# Shaping a minibinder against a U-box protein from Emiliania huxleyi

We start with an 82-residue helical minibinder, rich in glutamate and arginine, that has no convincing predicted position on its target. That target is a U-box domain-containing protein from Emiliania huxleyi, possibly just one domain of it. Every structure and binding effect we discuss is computed, and none is measured.

The target sequence: SAEEDGSGQVREAGEAQEASPLPEPPEIFVCPITQELMQDPVMATDGHTYERHAVERWFATRLTSPKTGAALDLALLLPNHAMRHQIIEWREAHGWK

The starting design: GEEEDEEELREFFRRNAGYFPGENPEEMYEEFRRYARRRGNPRRLLEILKKIDLKDPENREELKRFMRRIIRERRRRRRRRQ

Predicted starting complex, target first:
């Protein structure tokens, strides 16, 4: 029965109903395999970026896209430096790590 | 077509030979072309290579590591022939 009393609350959109106690990282910075913020983002030939250790483990058993399941042409993994820097900035803005 | 894509691949290695001292750009091209034909489409390989910032030494090392891997795989395939 506790309702908001307008003590400075001006939230009108319904999205506030699911307010998370902590900010969540942008989905584009989250590894599709680990579901965690990436520390060493690498791009595979499917065009998606993954945590390096996770996609290396995935490729040790099968050369398929972890995101789509489709067969991949190459096991080449390239560092995604732009995303790495963006993730570092996001971490610093929202806390350490 | 495919021939245009392969010529672009050759030109890529020729144009960027300065980033790979000690490597033969024609040999690099031939290894990548063989690999692309076996695995898939040379156009896809070319698209991936063009996105690599070769001014970054870490990217150059990753590409060299990949090249060594495909050479070792080719050598292993030849040895299985008795």
């Amino acid at each position: 029965s506790a309702e908001e009393d307008g003590s400075g609350q001006v939230r009108e959109a319904g999205e506030a109903q699911e307010a998370s106690p902590l900010p969540e990282p942008p989905e584009i910075f989250v590894c599709p395999i680990t579901q965690e913020l990436m520390q060493d983002p690498v791009m595979a030939t499917d065009g998606h970026t993954y945590e390096r250790h996770a996609v290396e483990r995935w490729f040790a058993t099968r050369l398929t896209s972890p995101k789509t399941g489709a067969a991949l042409d190459l096991a080449l993994l390239l560092p995604n430096h732009a995303m790495r820097h963006q993730i570092i900035e996001w971490r610093e803005a929202h806390g350490w790590k | 077509g495919e021939e245009e894509d392969e010529e672009e691949l050759r030109e890529f290695f020729r144009r960027n030979a300065g980033y790979f001292p000690g490597e033969n750009p024609e040999e690099m091209y031939e290894e990548f072309r063989r690999y692309a034909r076996r695995r898939g489409n040379p156009r896809r390989l070319l698209e991936i290579l063009k996105k690599i910032d070769l001014k970054d030494p870490e990217n150059r090392e990753e590409l060299k590591r990949f090249m060594r891997r495909i050479i070792r795989e080719r050598r292993r395939r030849r040895r299985r022939r008795q």

Each trial alters the best design so far, which we call the incumbent, and is compared with it.

## Trial 1: R65->P

What R65->P does to predicted binding is weaken it. The binder finds no reliable position with either residue, so we have no contacts to compare. Position 65 lies in its fourth helix, and proline, lacking a backbone NH, may disrupt that helix. We keep the starting design.

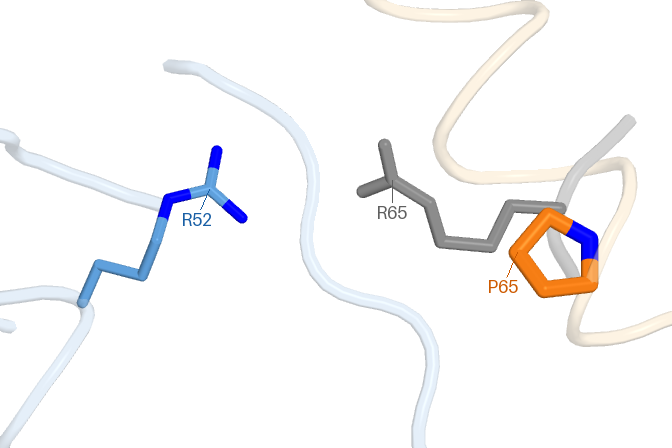
R65->P near target R52, with the old side chain in gray, the new one in orange and target residues in blue. Only one of the repeated predictions is pictured each time, with dashes for its possible hydrogen bonds; the description keeps to bonds found in a majority of the models.

## Trial 2: N59->P

For N59->P, the computed verdict is detrimental. This proline goes earlier in the same binder helix, and the docking remains uncertain. Constraining the backbone here may be costly, but we have no interface to check that against. The asparagine stays.

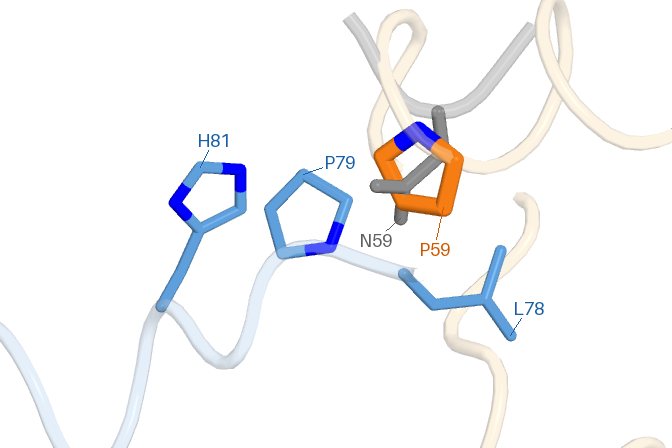
N59->P with target L78, P79 and H81.

## Trial 3: Y35->N

Judged against the incumbent, Y35->N confers improved predicted binding. The binder now settles into a recognizable position, although N35, in its second helix, makes no consistent contact with the target. Perhaps removing the bulky ring allows a closer approach or changes the binder's own packing. This variant becomes the incumbent.

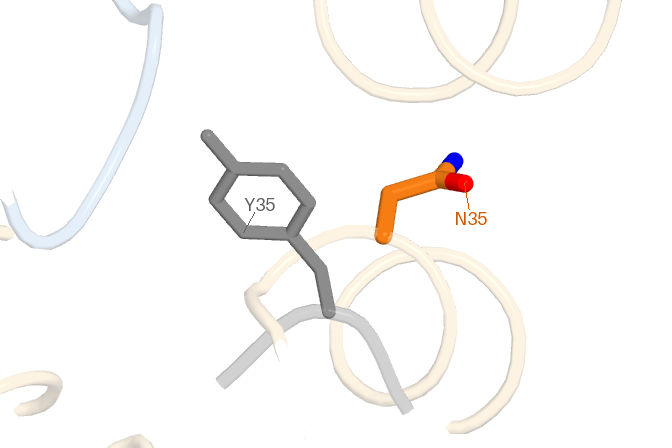
Y35->N, with the old binder laid onto the new pose and no target residue near enough to draw.

## Trial 4: F66->A

If F66->A is made, the binder is predicted to bind better. In its fourth helix, the phenylalanine lies against target L74, A75 and L76, while alanine reaches only L76. Binder L45 and I48 also leave target L74. In exchange, binder R37 meets target D73, forming a hydrogen bond between their backbones, and binder I71 reaches target R62.

So a side chain can touch more and still be the poorer choice. The ring may be propping the two surfaces apart. We carry A66 forward.

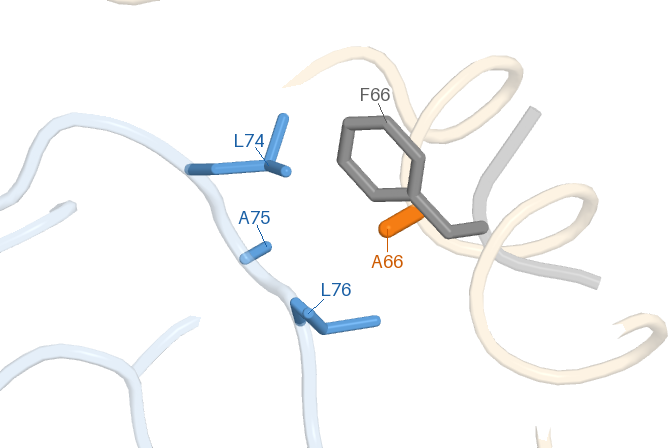
F66->A with target L74, A75 and L76.

## Trial 5: L63->F

The L63->F variant shows much poorer predicted binding. Both side chains, projecting from the binder's fourth helix, only graze target L76, and binder I71 loses its contact with target R62. That seems too little to explain so large a drop. A rigid ring may simply fit badly where leucine sits, and we keep the leucine.

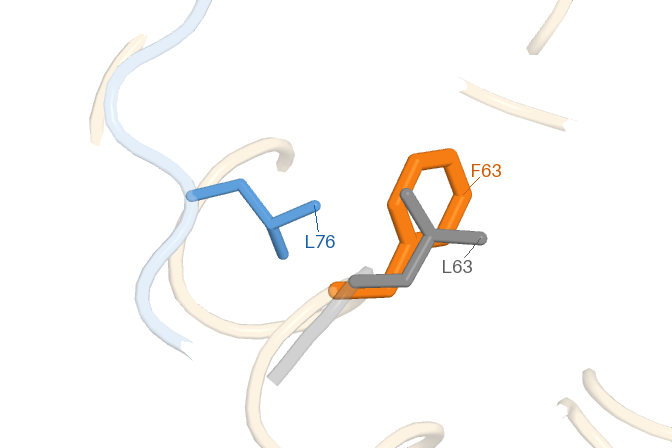
L63->F with target L76.

## Trial 6: L45->I

What L45->I does to binding, in the model, is strengthen it. Leucine in the binder's third helix just brushes target D73, whereas isoleucine rests against it. Binder R44 joins in, and the backbone of binder N41 hydrogen-bonds to that aspartate. Binder I71 gains target T61, while binder R37 gives up D73 and binder I52 leaves target L78.

The two side chains are the same size, so branching nearer the backbone probably gives a more suitable shape. I45 joins the incumbent.

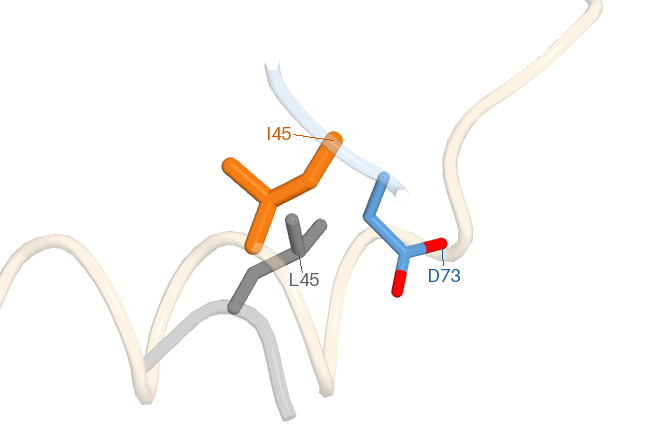
L45->I with target D73.

## Trial 7: E62->A

The predicted verdict on E62->A is unfavorable. This glutamate, in the binder's fourth helix, forms a salt bridge with target R52 and lies along target L77 and P79. Alanine has neither the charge nor the reach, and only skims target L76, L77 and L78.

New contacts appear, including a hydrogen bond from binder D56 to target H81, but binder N41 and I71 lose partners. The gains apparently fall short of the losses, so the incumbent stands.

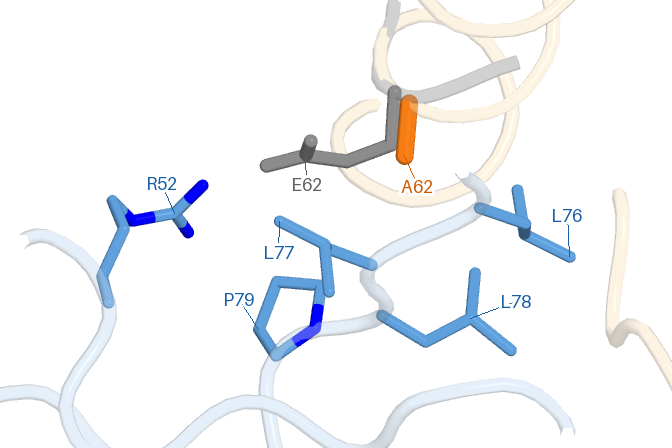
E62->A with target R52, L76, L77, L78 and P79.

## Trial 8: I52->A

Compared with the incumbent, I52->A greatly diminishes predicted binding. From a binder loop, the isoleucine presses on target L76. Alanine touches target L78 instead, and the whole binder shifts. Binder N41 and R44 let go of target D73, with R44 now hydrogen-bonding to the backbone of target T45.

We can infer that a substantial hydrophobic side chain here helps hold the binder in register. I52 stays.

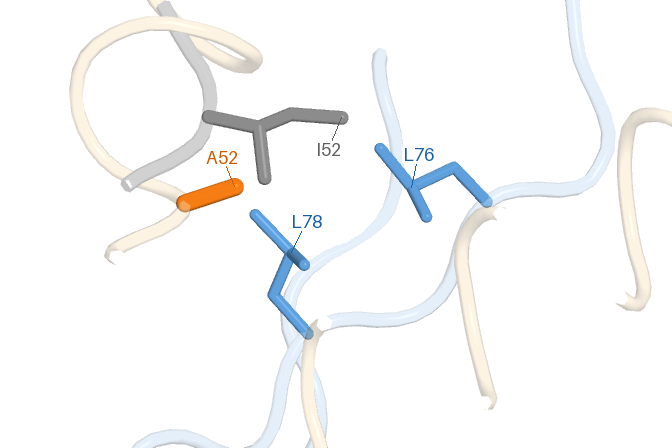
I52->A with target L76 and L78.

## Trial 9: Y29->F/E62->A

With Y29->F/E62->A, the binder is expected to bind better. Position 29, in its second helix, has no lasting target contact with either ring, and A62 again gives up the salt bridge to target R52. But binder N35 now hydrogen-bonds to the backbone of target D73, binder R39 leans on D73, and binder I45 reaches target L74. Binder N41 and I71 lose contacts.

We have seen E62->A alone do worse on this same incumbent, so Y29->F makes the difference, at least alongside A62. Losing the hydroxyl may adjust how the second helix sits. Both substitutions go forward.

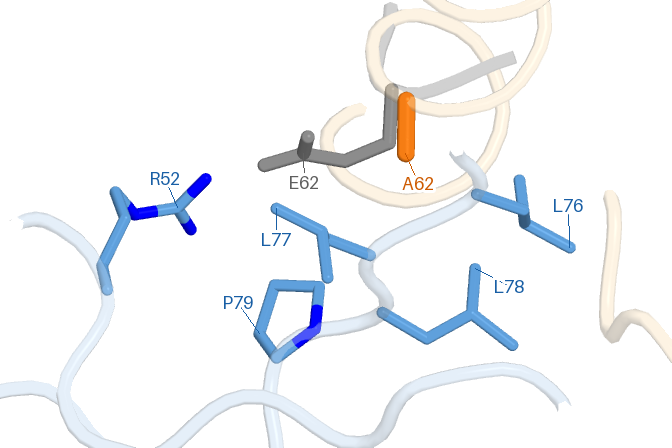
E62->A, one of the pair, with target R52, L76, L77, L78 and P79.

## Trial 10: R69->H

The R69->H variant shows essentially unchanged predicted binding. In the binder's fourth helix, arginine hydrogen-bonds to the backbone of target F59 and lies against both F59 and target A75. Histidine keeps the hydrogen bond and the A75 contact, which suggests that the extra packing on F59 is dispensable. With nothing gained, we retain R69.

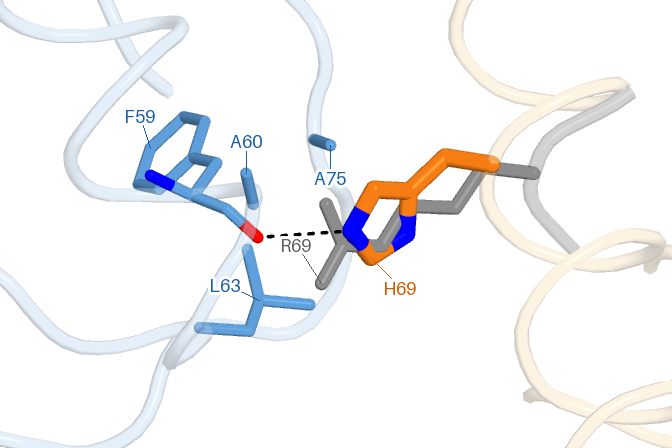
R69->H with target F59, A60, L63 and A75.

## Trial 11: N35->T/I52->L

What N35->T/I52->L does to predicted binding is weaken it sharply. The shorter threonine loses the hydrogen bond that binder N35 makes to the backbone of target D73, and only grazes D73 and L74. Leucine at binder position 52 meets target L76 and L78, as isoleucine does. Nearby, binder N59 leaves target L78 and binder L63 leaves target L76.

The missing hydrogen bond and the altered loop shape are both plausible causes, and we cannot separate them. Neither substitution is kept.

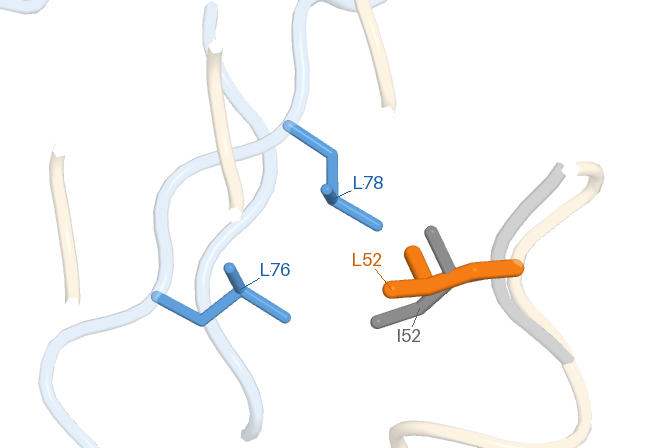
I52->L, one of the pair, with target L76 and L78.

## Trial 12: I70->V

For I70->V, the modelled verdict is strongly detrimental. Isoleucine in the binder's fourth helix only just reaches target L74, and valine, one carbon smaller, makes no regular contact. Binder R69 also comes off target F59, but we have seen that loss tolerated. The contacts leave the size of this drop unexplained; I70 may support the binder's own fold. It stays.

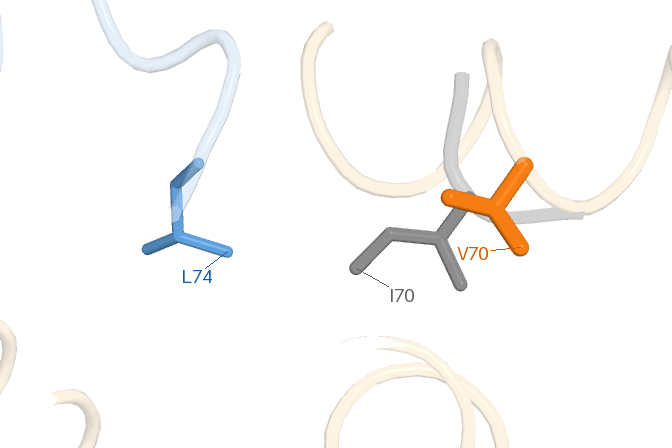
I70->V with target L74.

## Trial 13: K51->S

Set beside the incumbent, K51->S confers no real change in predicted binding. Neither residue, in the binder's third helix, holds a contact with the target, so the long charged side chain appears optional. The hydrogen bond from binder E58 to target H81 disappears at no evident cost. We continue with K51.

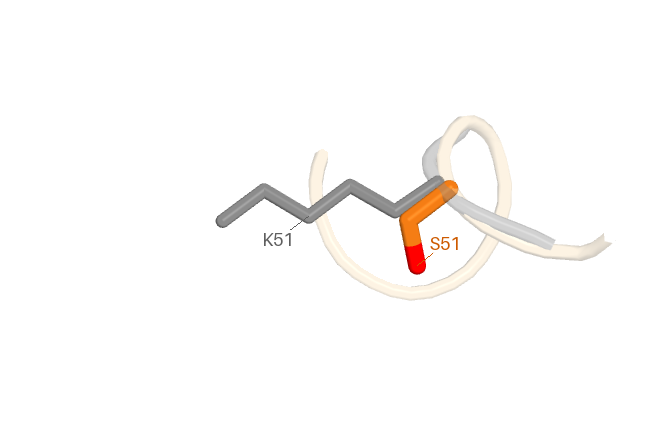
K51->S, with no target residue near enough to draw.

## Trial 14: N59->D

If N59->D is made, the binder is predicted to bind worse. Both residues rest on target L78, and binder I70 even gains packing on target L74. The main chemical difference is charge: a carboxylate may be uncomfortable against a leucine and near the binder's own D56 and E58. We keep the neutral asparagine.

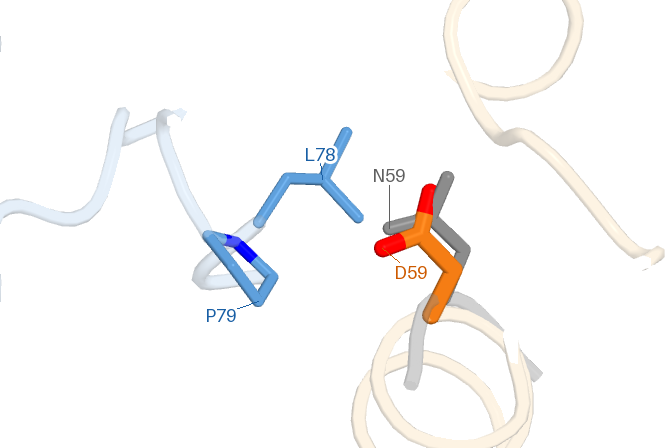
N59->D with target L78 and P79.

## Trial 15: I48->F

The I48->F variant shows poorer computed binding. Isoleucine in the binder's third helix spans target T45 and D73, and phenylalanine retains only T45. Binder I45 also loses target L74, and binder L63 loses target L76. The larger ring probably pushes neighboring side chains away from the target's loop, so I48 remains.

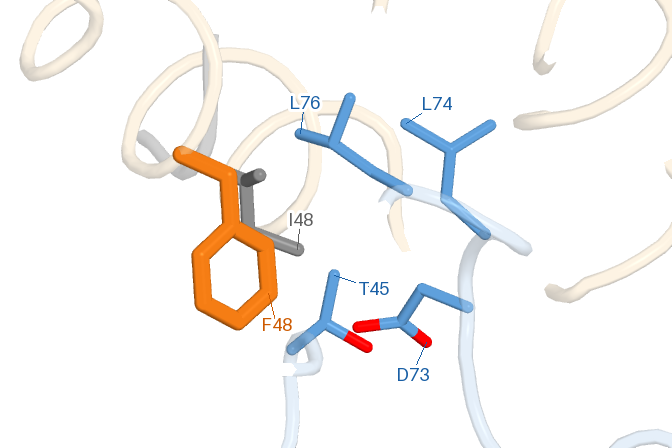
I48->F with target T45, D73, L74 and L76.

## Trial 16: R39->Y/A66->L

What R39->Y/A66->L does to binding is, by prediction, weaken it greatly. Both new side chains touch more of the target. Binder Y39 keeps D73 and adds the target's L63, while binder L66 extends from L76 to L74 and A75. Yet binder I45 loses target D73, binder L63 loses target L76, and binder E58 loses target H81.

Notice that L66 recreates the contacts of the original phenylalanine. That fits the idea of crowding, but tyrosine also removes a positive charge beside target D73, so either could be responsible. We keep neither.

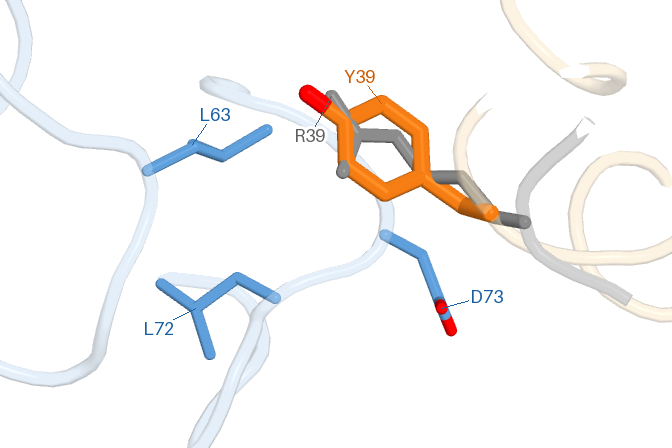
R39->Y, one of the pair, with target L63, L72 and D73.

## Trial 17: R65->N

The computed verdict on R65->N is inconsequential. Binder R65 sits close to target R52, positive beside positive, and asparagine removes that pairing without making a stable contact of its own. Binder R69 slips off target F59. Any repulsion seems mild, and the earlier proline result more likely reflects the backbone than a need for arginine. The incumbent is unchanged.

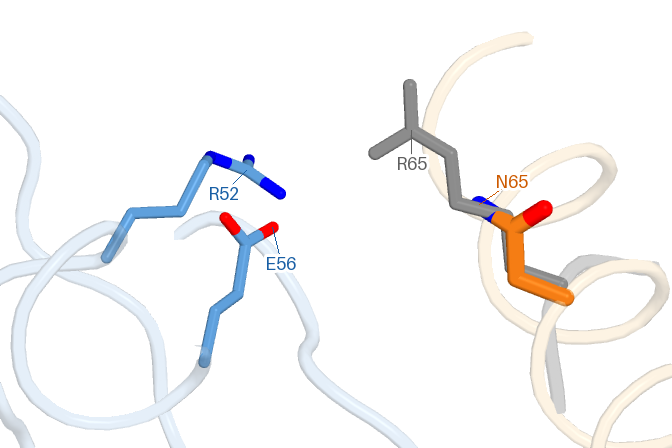
R65->N with target R52 and E56.

## Trial 18: E58->P/A62->I

Judged against the incumbent, E58->P/A62->I confers much weaker predicted binding. Beforehand, binder E58 lies on target P79 and hydrogen-bonds to H81, while binder A62 skims target L76 through L78. Afterward, the binder has no dependable placement at all. Proline could disturb the fourth helix, or the branched isoleucine could crowd the target's leucines. We cannot tell which, and both are dropped.

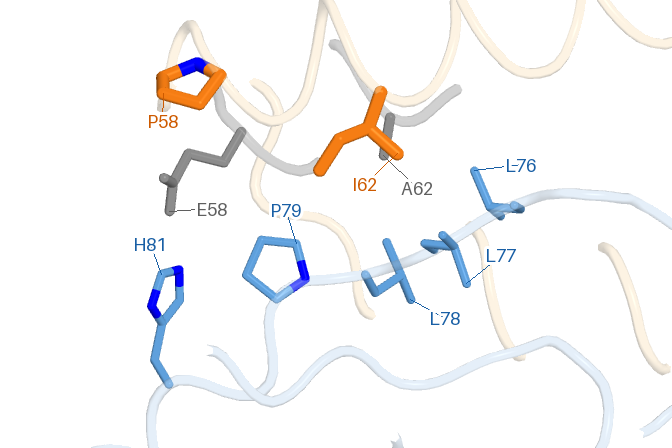
E58->P/A62->I with target L76, L77, L78, P79 and H81.

## Trial 19: F32->V/N59->Y

Given F32->V/N59->Y, the binder is expected to bind worse. Tyrosine at binder position 59 keeps target L78, adds P79 and H81, and hydrogen-bonds to the P79 backbone. But valine in the binder's second helix falls short of target L74, which F32 covers, and binder I45 loses L74 too.

Uncovering that leucine may outweigh the new contacts, though the tyrosine could carry a cost of its own. The incumbent stays.

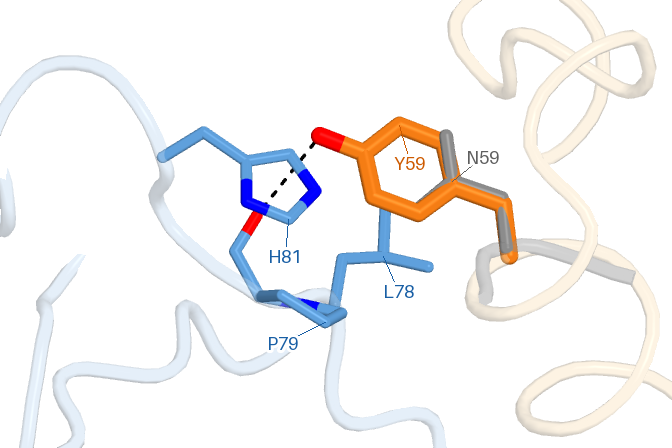
N59->Y, one of the pair, with target L78, P79 and H81.

## The resulting design

The best design overall comes from trial 9 and carries Y29->F/Y35->N/L45->I/E62->A/F66->A. Its predicted binding is far better than that of the start, and its interface is modelled with confidence.

Its sequence: GEEEDEEELREFFRRNAGYFPGENPEEMFEEFRRNARRRGNPRRILEILKKIDLKDPENREALKRAMRRIIRERRRRRRRRQ

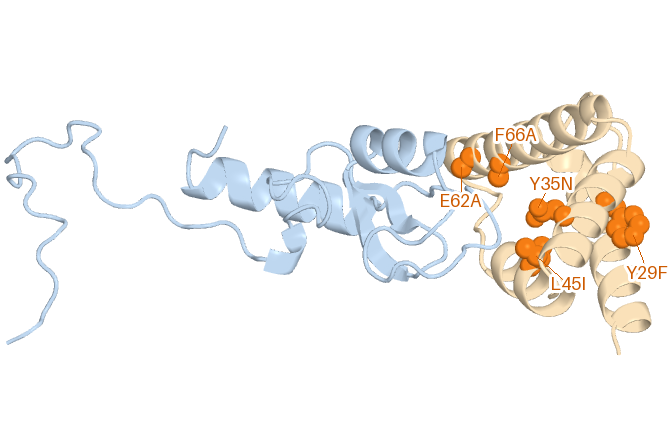
The whole final complex, with the target in pale blue, the binder in pale orange and side chains that differ from the start as orange spheres.

## What this target wants

The predictions favor a binder that follows the target's leucine-rich loop from D73 to P79. Around target D73, they favor a small hydrogen-bonding residue, binder N35, for the backbone, with R39 alongside and R44 supplying a salt bridge. Binder F32 and I45 cover target L74, and I48 bridges target T45 and D73. Farther along, binder I52 and L63 meet target L76, while I52 and a neutral N59 meet target L78.

Shape appears to matter more than bulk. The models prefer isoleucine at binder positions 45, 48, 52 and 70, leucine at 63 and a small alanine at 66. Phenylalanine at 29 seems to help indirectly, and alanine at 62 is favored only in its company. At the edges, binder D56 and E58 hydrogen-bond to target H81, and R69 to the backbone of target F59. Binder positions 51, 65 and 69 each tolerate another polar residue.

The predictions argue against aromatic rings at binder positions 48, 63 and 66, shortening I52 or I70, a negative charge at 59, and proline in the fourth helix. Above all, they favor side chains that let the whole binder sit snugly along this loop, even when a larger one would touch more of it.